Q: What chemical problem does this site on a bacterial Rap1a immunity protein domain-containing protein pose?

A: Its helices and loops place an exposed tryptophan, prolines and other nonpolar side chains beside charges of both signs. A binder has to cover the greasy parts while leaving polar groups with partners or water. Structures and binding effects here are all computational predictions, with no experimental measurements behind them.

Q: The target sequence is: MKRILAAVVIIMACASNSGAEETFKTVSLSSYLESRDNGGASFELIKSFVNGVADGYSWANIDTEGTWGKQFFCPPEHLAVSRDDYLDILDEYIKRNKGWLADDTPIQPIMIKSLIDEFPCKR
The starting nanobody is: DVQLQESGGGLVQAGGSLRLSCAASGSSLSIYLVGWWRQAPGKEREFVARILTRDYITLADSVKGRFTISIDSAENTLALQMNRLKPEDTAVYYCFASGRGPYWGQGTQVTVSS

Predicted complex (target, then binder):
Amino acid sequence: MKRILAAVVIIMACASNSGAEETFKTVSLSSYLESRDNGGASFELIKSFVNGVADGYSWANIDTEGTWGKQFFCPPEHLAVSRDDYLDILDEYIKRNKGWLADDTPIQPIMIKSLIDEFPCKR
Amino acid sequence: DVQLQESGGGLVQAGGSLRLSCAASGSSLSIYLVGWWRQAPGKEREFVARILTRDYITLADSVKGRFTISIDSAENTLALQMNRLKPEDTAVYYCFASGRGPYWGQGTQVTVSS
């Protein structure tokens, strides 16, 4: 009982205070590229984060289209976009903008720009 | 493709202010990484300010606290508000957009006299 209560307090303090917030803020362009070059478990974690970001944008895109009639990006109606496709889209955008993206840029705004660039909406 | 045209340059006394504007046509600025660069005579072109999204902005250390960058989506213009200008800010200022390729404006001269 005493050991379990101490572990719960420690876990809650750690979860609420440092790791989750810093992870969302500090996955930078340079961190992404370094982890991609190194591979392994650290890249699997960052890859999961990046895919979660892309999936969140994709669901938001569906909801805003249904609710407001507006999309951030316009993928072809019948195209299934996989987790690897999101990473390829991101990587190609980074490659095309080499030298113009700051190393400390968060990956989240880079991802939405890459989706918009890959799937522009017709006007 | 996007075409960029700068305006608002000119001669100003040290300590003064100028507002540069960059009008975009052919595409919305909102789909690009956009910003300002400058080049003084005999020097390399240097980064001034960039905006990745409307709310994510990076400024060069030399201009931080003095310059502000913004986009007006309704007018499709990129602005650079330059305050507390110094003679060292004298340069040609270039509007820049990047996506599929680099797009540059023609430049506008800013001259700061002492």
How do they meet?

A: Numbering runs sequentially along each chain, without an antibody scheme. The binder's Leu33, Trp37, Phe96 and Trp104 surround target Trp100. Its CDR2 loop lies along target Thr105, Pro106 and Pro109, CDR1 reaches target Lys113 and Ile116, and CDR3 meets target Asn97 and Asp117. Each candidate carries substitutions in the template, the best binder so far, and is compared with it.

Q: Does tyrosine 56 to glycine, in CDR2, retain, exceed or fall short of the template's binding?

A: It is predicted to fall far short. The tyrosine rests against target Thr105 and Pro106, and the candidate has no reliable pose. Aromatic rings pair well with proline, so losing that surface probably contributes.

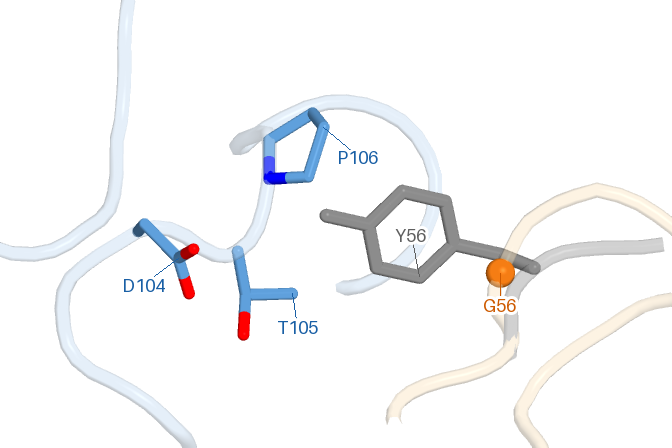
Tyrosine 56 to glycine, overlaid on the template's pose near target Asp104, Thr105 and Pro106, with the old side chain gray, the new orange and target residues blue. In every panel, a dashed line is a polar contact in that particular model; the text follows the consensus of the predictions, so the two can differ.

Q: Any binding benefit from tyrosine 56 to phenylalanine?

A: None. It is a large predicted liability, again without a dependable pose. The ring remains, which suggests the hydroxyl matters too, although the tyrosine's contacts don't reveal why.

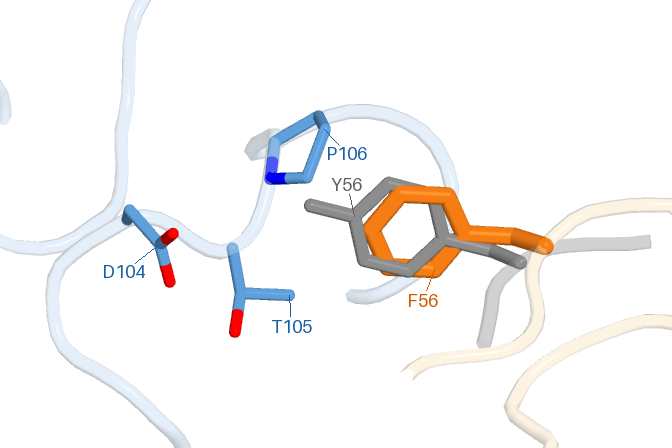
Tyrosine 56 to phenylalanine, beside target Asp104, Thr105 and Pro106.

Q: What does serine 98 to tyrosine, in CDR3, do to affinity?

A: It sharply lowers predicted affinity. The serine hydrogen-bonds to target Asn97, while the candidate finds no convincing placement. A bulky ring may not fit there.

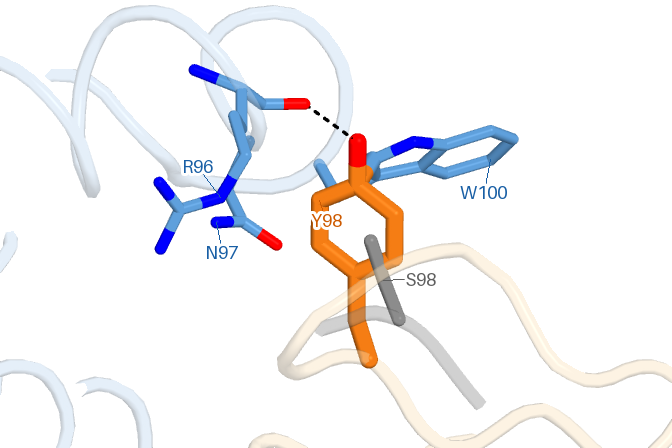
Serine 98 to tyrosine, near target Arg96, Asn97 and Trp100.

Q: Does tyrosine 32 to tryptophan, in CDR1, make a better or worse binder?

A: A worse one, by prediction. The tyrosine only grazes target Lys113, and the candidate's pose is uncertain. So light a contact doesn't explain the loss.

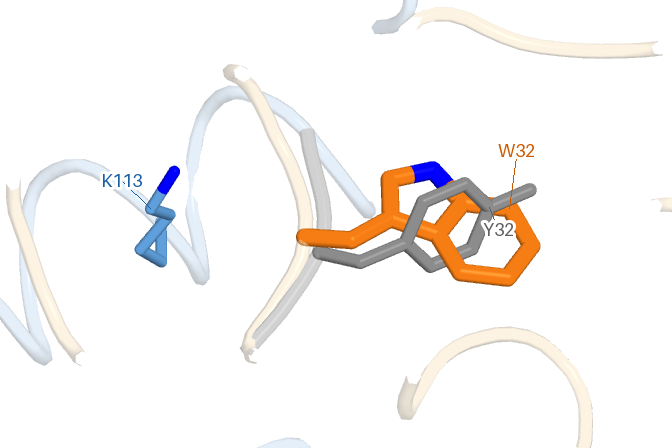
Tyrosine 32 to tryptophan, overlaid on the template's pose by target Lys113.

Q: Is arginine 50 to glutamine, in CDR2, likely to harm binding?

A: No, it is predicted to be neutral. The arginine hydrogen-bonds to the backbone of target Trp100 and touches Ala102; glutamine bonds to target Thr105 instead. Binder Leu33 gains contact with target Lys113, and binder Leu52 with target Thr105, though Leu52 loses its backbone bond to Lys113. These exchanges seem to balance, and the template stays.

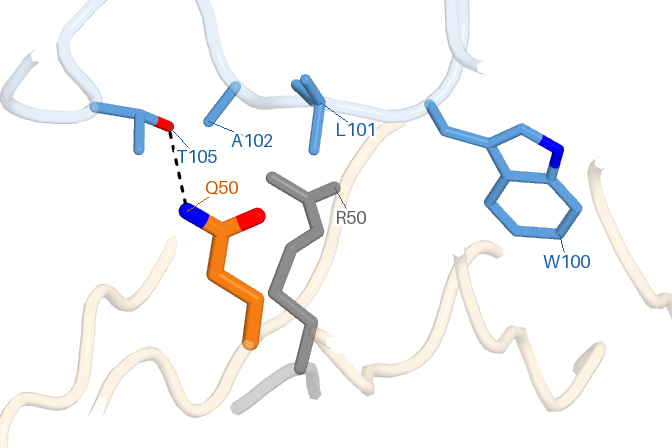
Arginine 50 to glutamine, among target Trp100, Leu101, Ala102 and Thr105.

Q: Does tyrosine 32 to glutamate retain, exceed or fall short of the template's binding?

A: It falls short in the prediction, with no trustworthy pose. Offering an acid near target Lys113 doesn't help. Since tryptophan also loses ground, tyrosine's particular shape may support the loop.

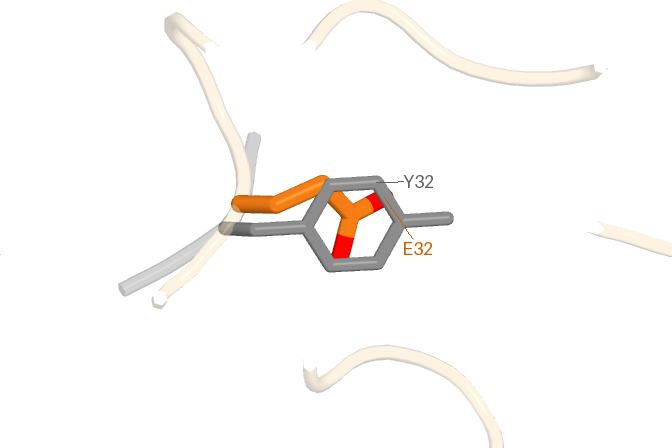
Tyrosine 32 to glutamate, with no target residue close enough to draw.

Q: Any benefit from combining leucine 52 to glutamate in CDR2 with glycine 99 to asparagine and arginine 100 to asparagine in CDR3?

A: None; the predicted penalty is large and the pose unresolved. In the template, Leu52 covers target Pro109 and bonds through its backbone to target Lys113. The backbone of binder Gly99 bonds to target Asn97, and binder Arg100 engages target Asp117. Burying a charge, restricting the glycine's loop or losing the arginine could each hurt, but their effects can't be separated.

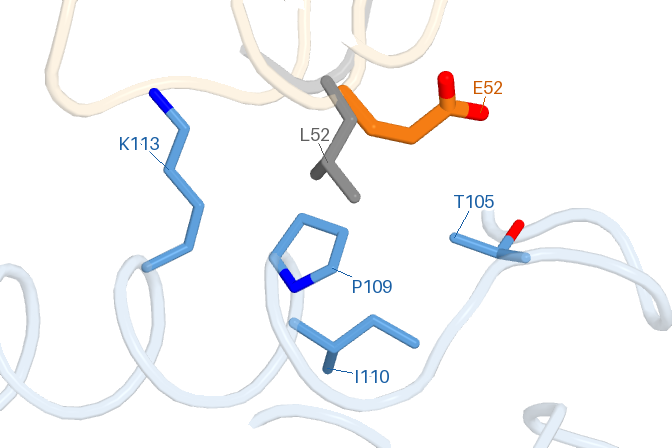
Leucine 52 to glutamate, overlaid on the template's pose near target Thr105, Pro109, Ile110 and Lys113.

Q: What do tyrosine 32 to phenylalanine, arginine 50 to isoleucine and tyrosine 56 to phenylalanine together do to affinity?

A: They greatly lower modelled affinity, leaving no credible pose. Isoleucine can't reproduce the arginine's bond to target Trp100. However, Phe56 alone is already very costly, so this says little about the other substitutions.

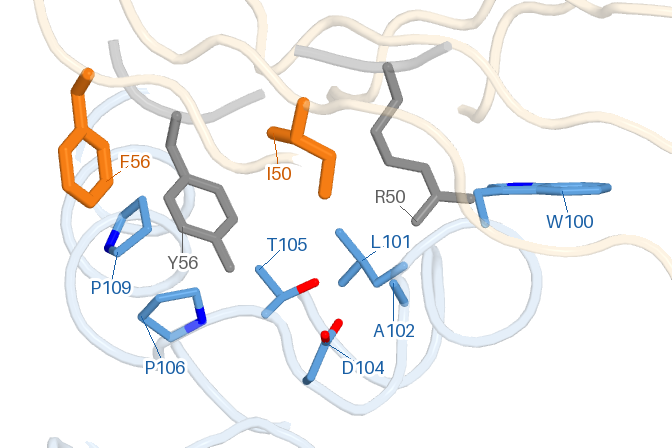
Tyrosine 56 to phenylalanine and arginine 50 to isoleucine, near target Trp100, Ala102, Thr105 and Pro106.

Q: Is the binder better or worse with arginine 50 to valine, leucine 52 to tryptophan and threonine 53 to glutamine, all in CDR2?

A: Much worse, as computed, and it has no settled placement. Valine gives up the hydrogen bond to target Trp100, while larger side chains replace the leucine and threonine by target Pro109. Crowding is plausible, but no single substitution can be blamed.

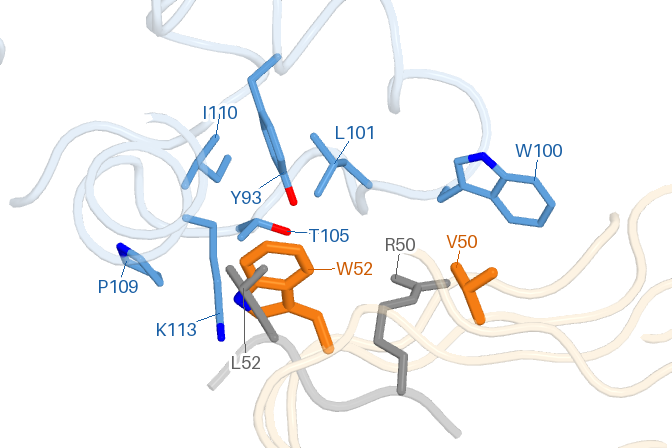
Leucine 52 to tryptophan and arginine 50 to valine, near target Trp100, Leu101, Pro109 and Lys113.

Q: Is threonine 53 to isoleucine likely to harm binding?

A: No, it is predicted to help. Threonine merely brushes target Pro109, whereas isoleucine sits against it. Isoleucine keeps the branched shape and swaps a hydroxyl for hydrocarbon, which probably suits the proline ring. This candidate becomes the template.

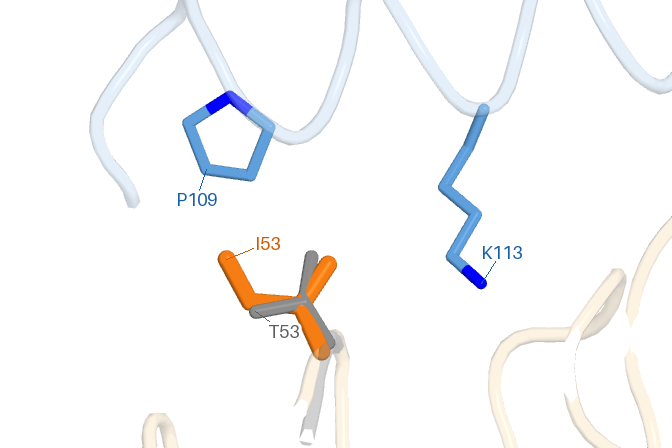
Threonine 53 to isoleucine, beside target Pro109 and Lys113.

Q: Does threonine 58 to glutamate, in CDR2, retain, exceed or fall short of the template's binding?

A: It retains it in the prediction. Threonine has no lasting target contact, and glutamate approaches the similarly charged target Asp104. Water may soften the repulsion. The template keeps threonine.

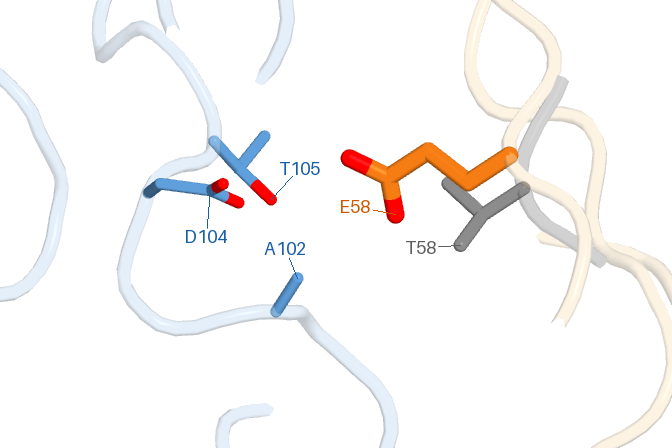
Threonine 58 to glutamate, near target Ala102, Asp104 and Thr105.

Q: Any binding benefit from aspartate 55 to serine, in CDR2?

A: Yes, a large predicted benefit, although neither residue holds a contact with the target. Elsewhere, binder Arg100 trades a backbone hydrogen bond to target Asp117 for a salt bridge, and binder Arg50 leaves target Ala102. Removing the charge may alter the loop's shape or electrostatics, but that is inference. Ser55 joins Ile53 in the template.

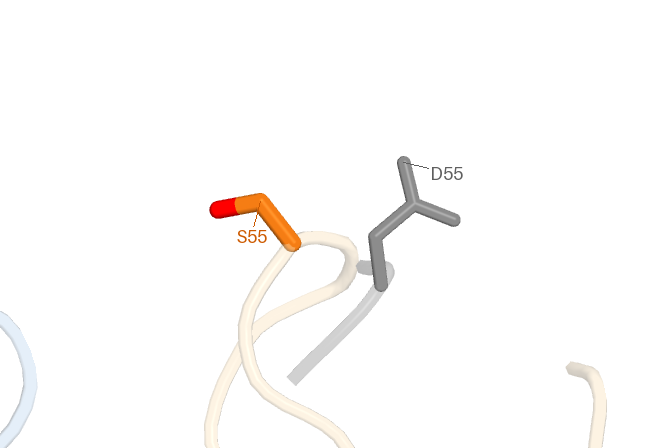
Aspartate 55 to serine, with no target residue near enough to draw.

Q: What does phenylalanine 96 to valine, in CDR3, do to affinity?

A: Predicted affinity drops steeply. Phenylalanine presses against target Trp100, and valine doesn't keep that contact. Binder Arg50 also loses its hold on target Trp100 and Leu101, bonding to Thr105 instead. The ring appears to help seat the target's tryptophan.

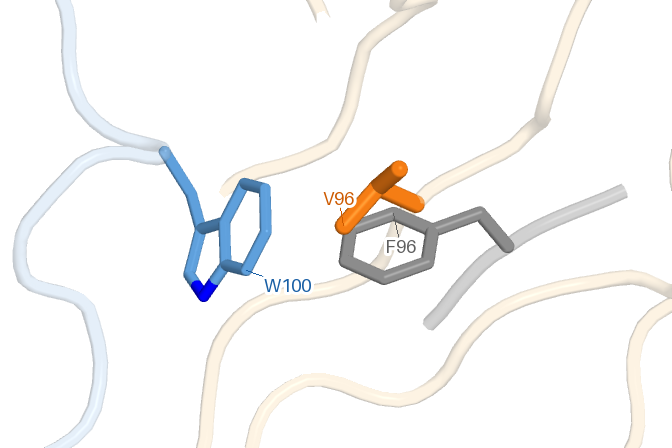
Phenylalanine 96 to valine, beside target Trp100.

Q: Does serine 98 to glycine make a better or worse binder?

A: Neither; predicted binding stays comparable, and the template is unchanged. The hydrogen bond to target Asn97 dwindles to a faint touch. Given the tyrosine result, small size seems to matter more here than that bond.

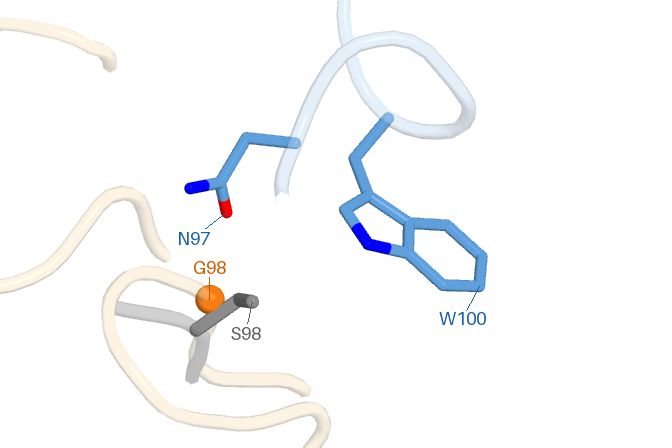
Serine 98 to glycine, near target Asn97 and Trp100.

Q: Is serine 30 to tyrosine, in CDR1, likely to harm binding?

A: Yes, the predicted harm is large, and no firm pose emerges. Ser30 bonds to target Lys113 through its backbone. Tyrosine has the same backbone atoms, so its bulk may be displacing the loop.

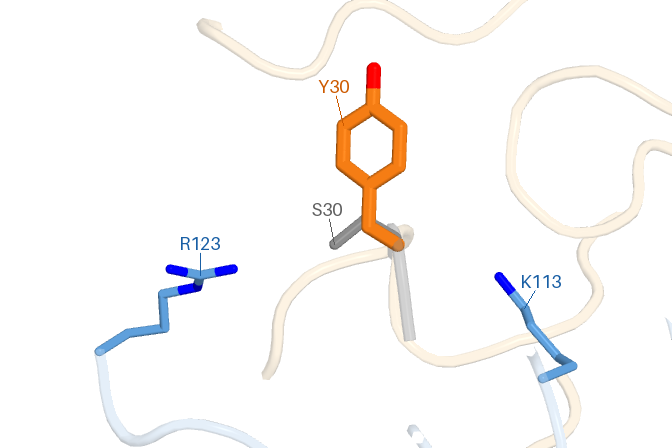
Serine 30 to tyrosine, overlaid on the template's pose near target Lys113 and Arg123.

Q: With arginine 54 to proline in CDR2, serine 98 to glycine and arginine 100 to lysine, does binding match, exceed or fall short of the template's?

A: It is predicted to exceed it. Position 54 has no persistent target contact either way, and Gly98 just skims target Asn97. Lys100 keeps the salt bridge to target Asp117 and the bond to its backbone, and adds a bond from its own backbone. It stays near the positive target Arg96, but loses arginine's packing on Arg96 and Asp117 and the bridge to target Glu118. Binder Tyr56 leaves target Thr105.

Proline might stiffen CDR2, or lysine might fit better. Gly98 alone is neutral, and neither of the others is isolated. All three enter the template.

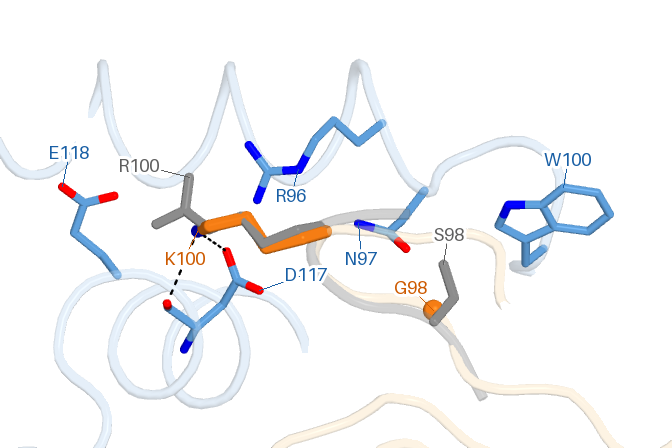
Arginine 100 to lysine and serine 98 to glycine, near target Arg96, Asn97, Asp117 and Glu118.

Q: Any binding benefit from tyrosine 32 to asparagine?

A: None; it is a predicted liability. In this template, Tyr32 bonds through its backbone to target Lys113, whereas asparagine hardly reaches that residue. Tyrosine may position the backbone in a way that asparagine, glutamate and tryptophan don't.

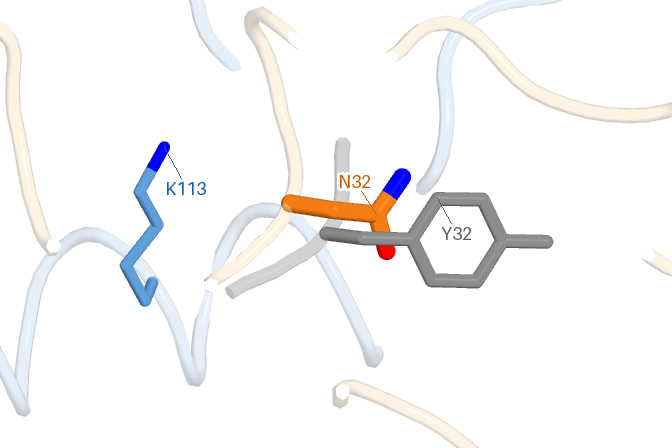
Tyrosine 32 to asparagine, beside target Lys113.

Q: Which design is best overall?

A: The one carrying Ile53, Pro54, Ser55, Gly98 and Lys100. It is predicted to bind far better than the starting nanobody, with a confidently modelled interface.

Its sequence is: DVQLQESGGGLVQAGGSLRLSCAASGSSLSIYLVGWWRQAPGKEREFVARILIPSYITLADSVKGRFTISIDSAENTLALQMNRLKPEDTAVYYCFAGGKGPYWGQGTQVTVSS

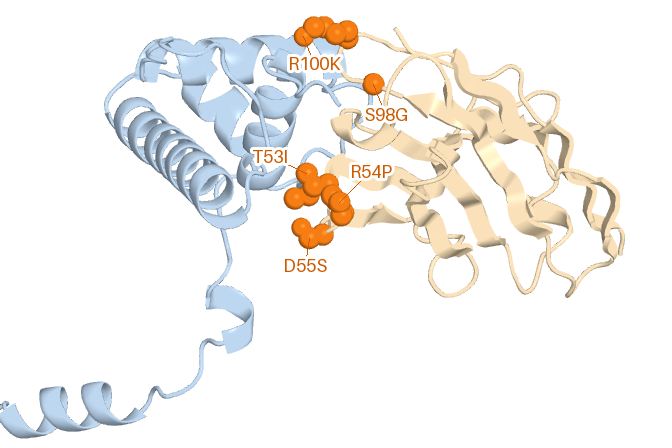
The final complex, with the target pale blue, the binder pale orange and side chains differing from the start as orange spheres.

Q: What does this target want from a binder?

A: The predictions favor a nonpolar cradle for target Trp100, formed by binder Leu33, Trp37, Phe96, Pro102 and Trp104, with the ring at 96 preserved. They favor aliphatic side chains at binder positions 52 and 53 over target Pro109, binder Ile31 against target Ile116, and tyrosine specifically at 56 against target Pro106.

Around that core, binder backbone at 30, 32 and 52 bonds to target Lys113, and at Gly99 to target Arg96 and Asn97. A positive side chain at binder position 100 pairs with target Asp117, and position 50 accepts arginine or glutamine as a hydrogen-bonding partner. Serine is favored over aspartate at 55, even without direct contact.

The predictions argue against bulky rings at binder positions 30 and 98, shrinking Phe96, and replacing Tyr32 or Tyr56, even with another aromatic residue.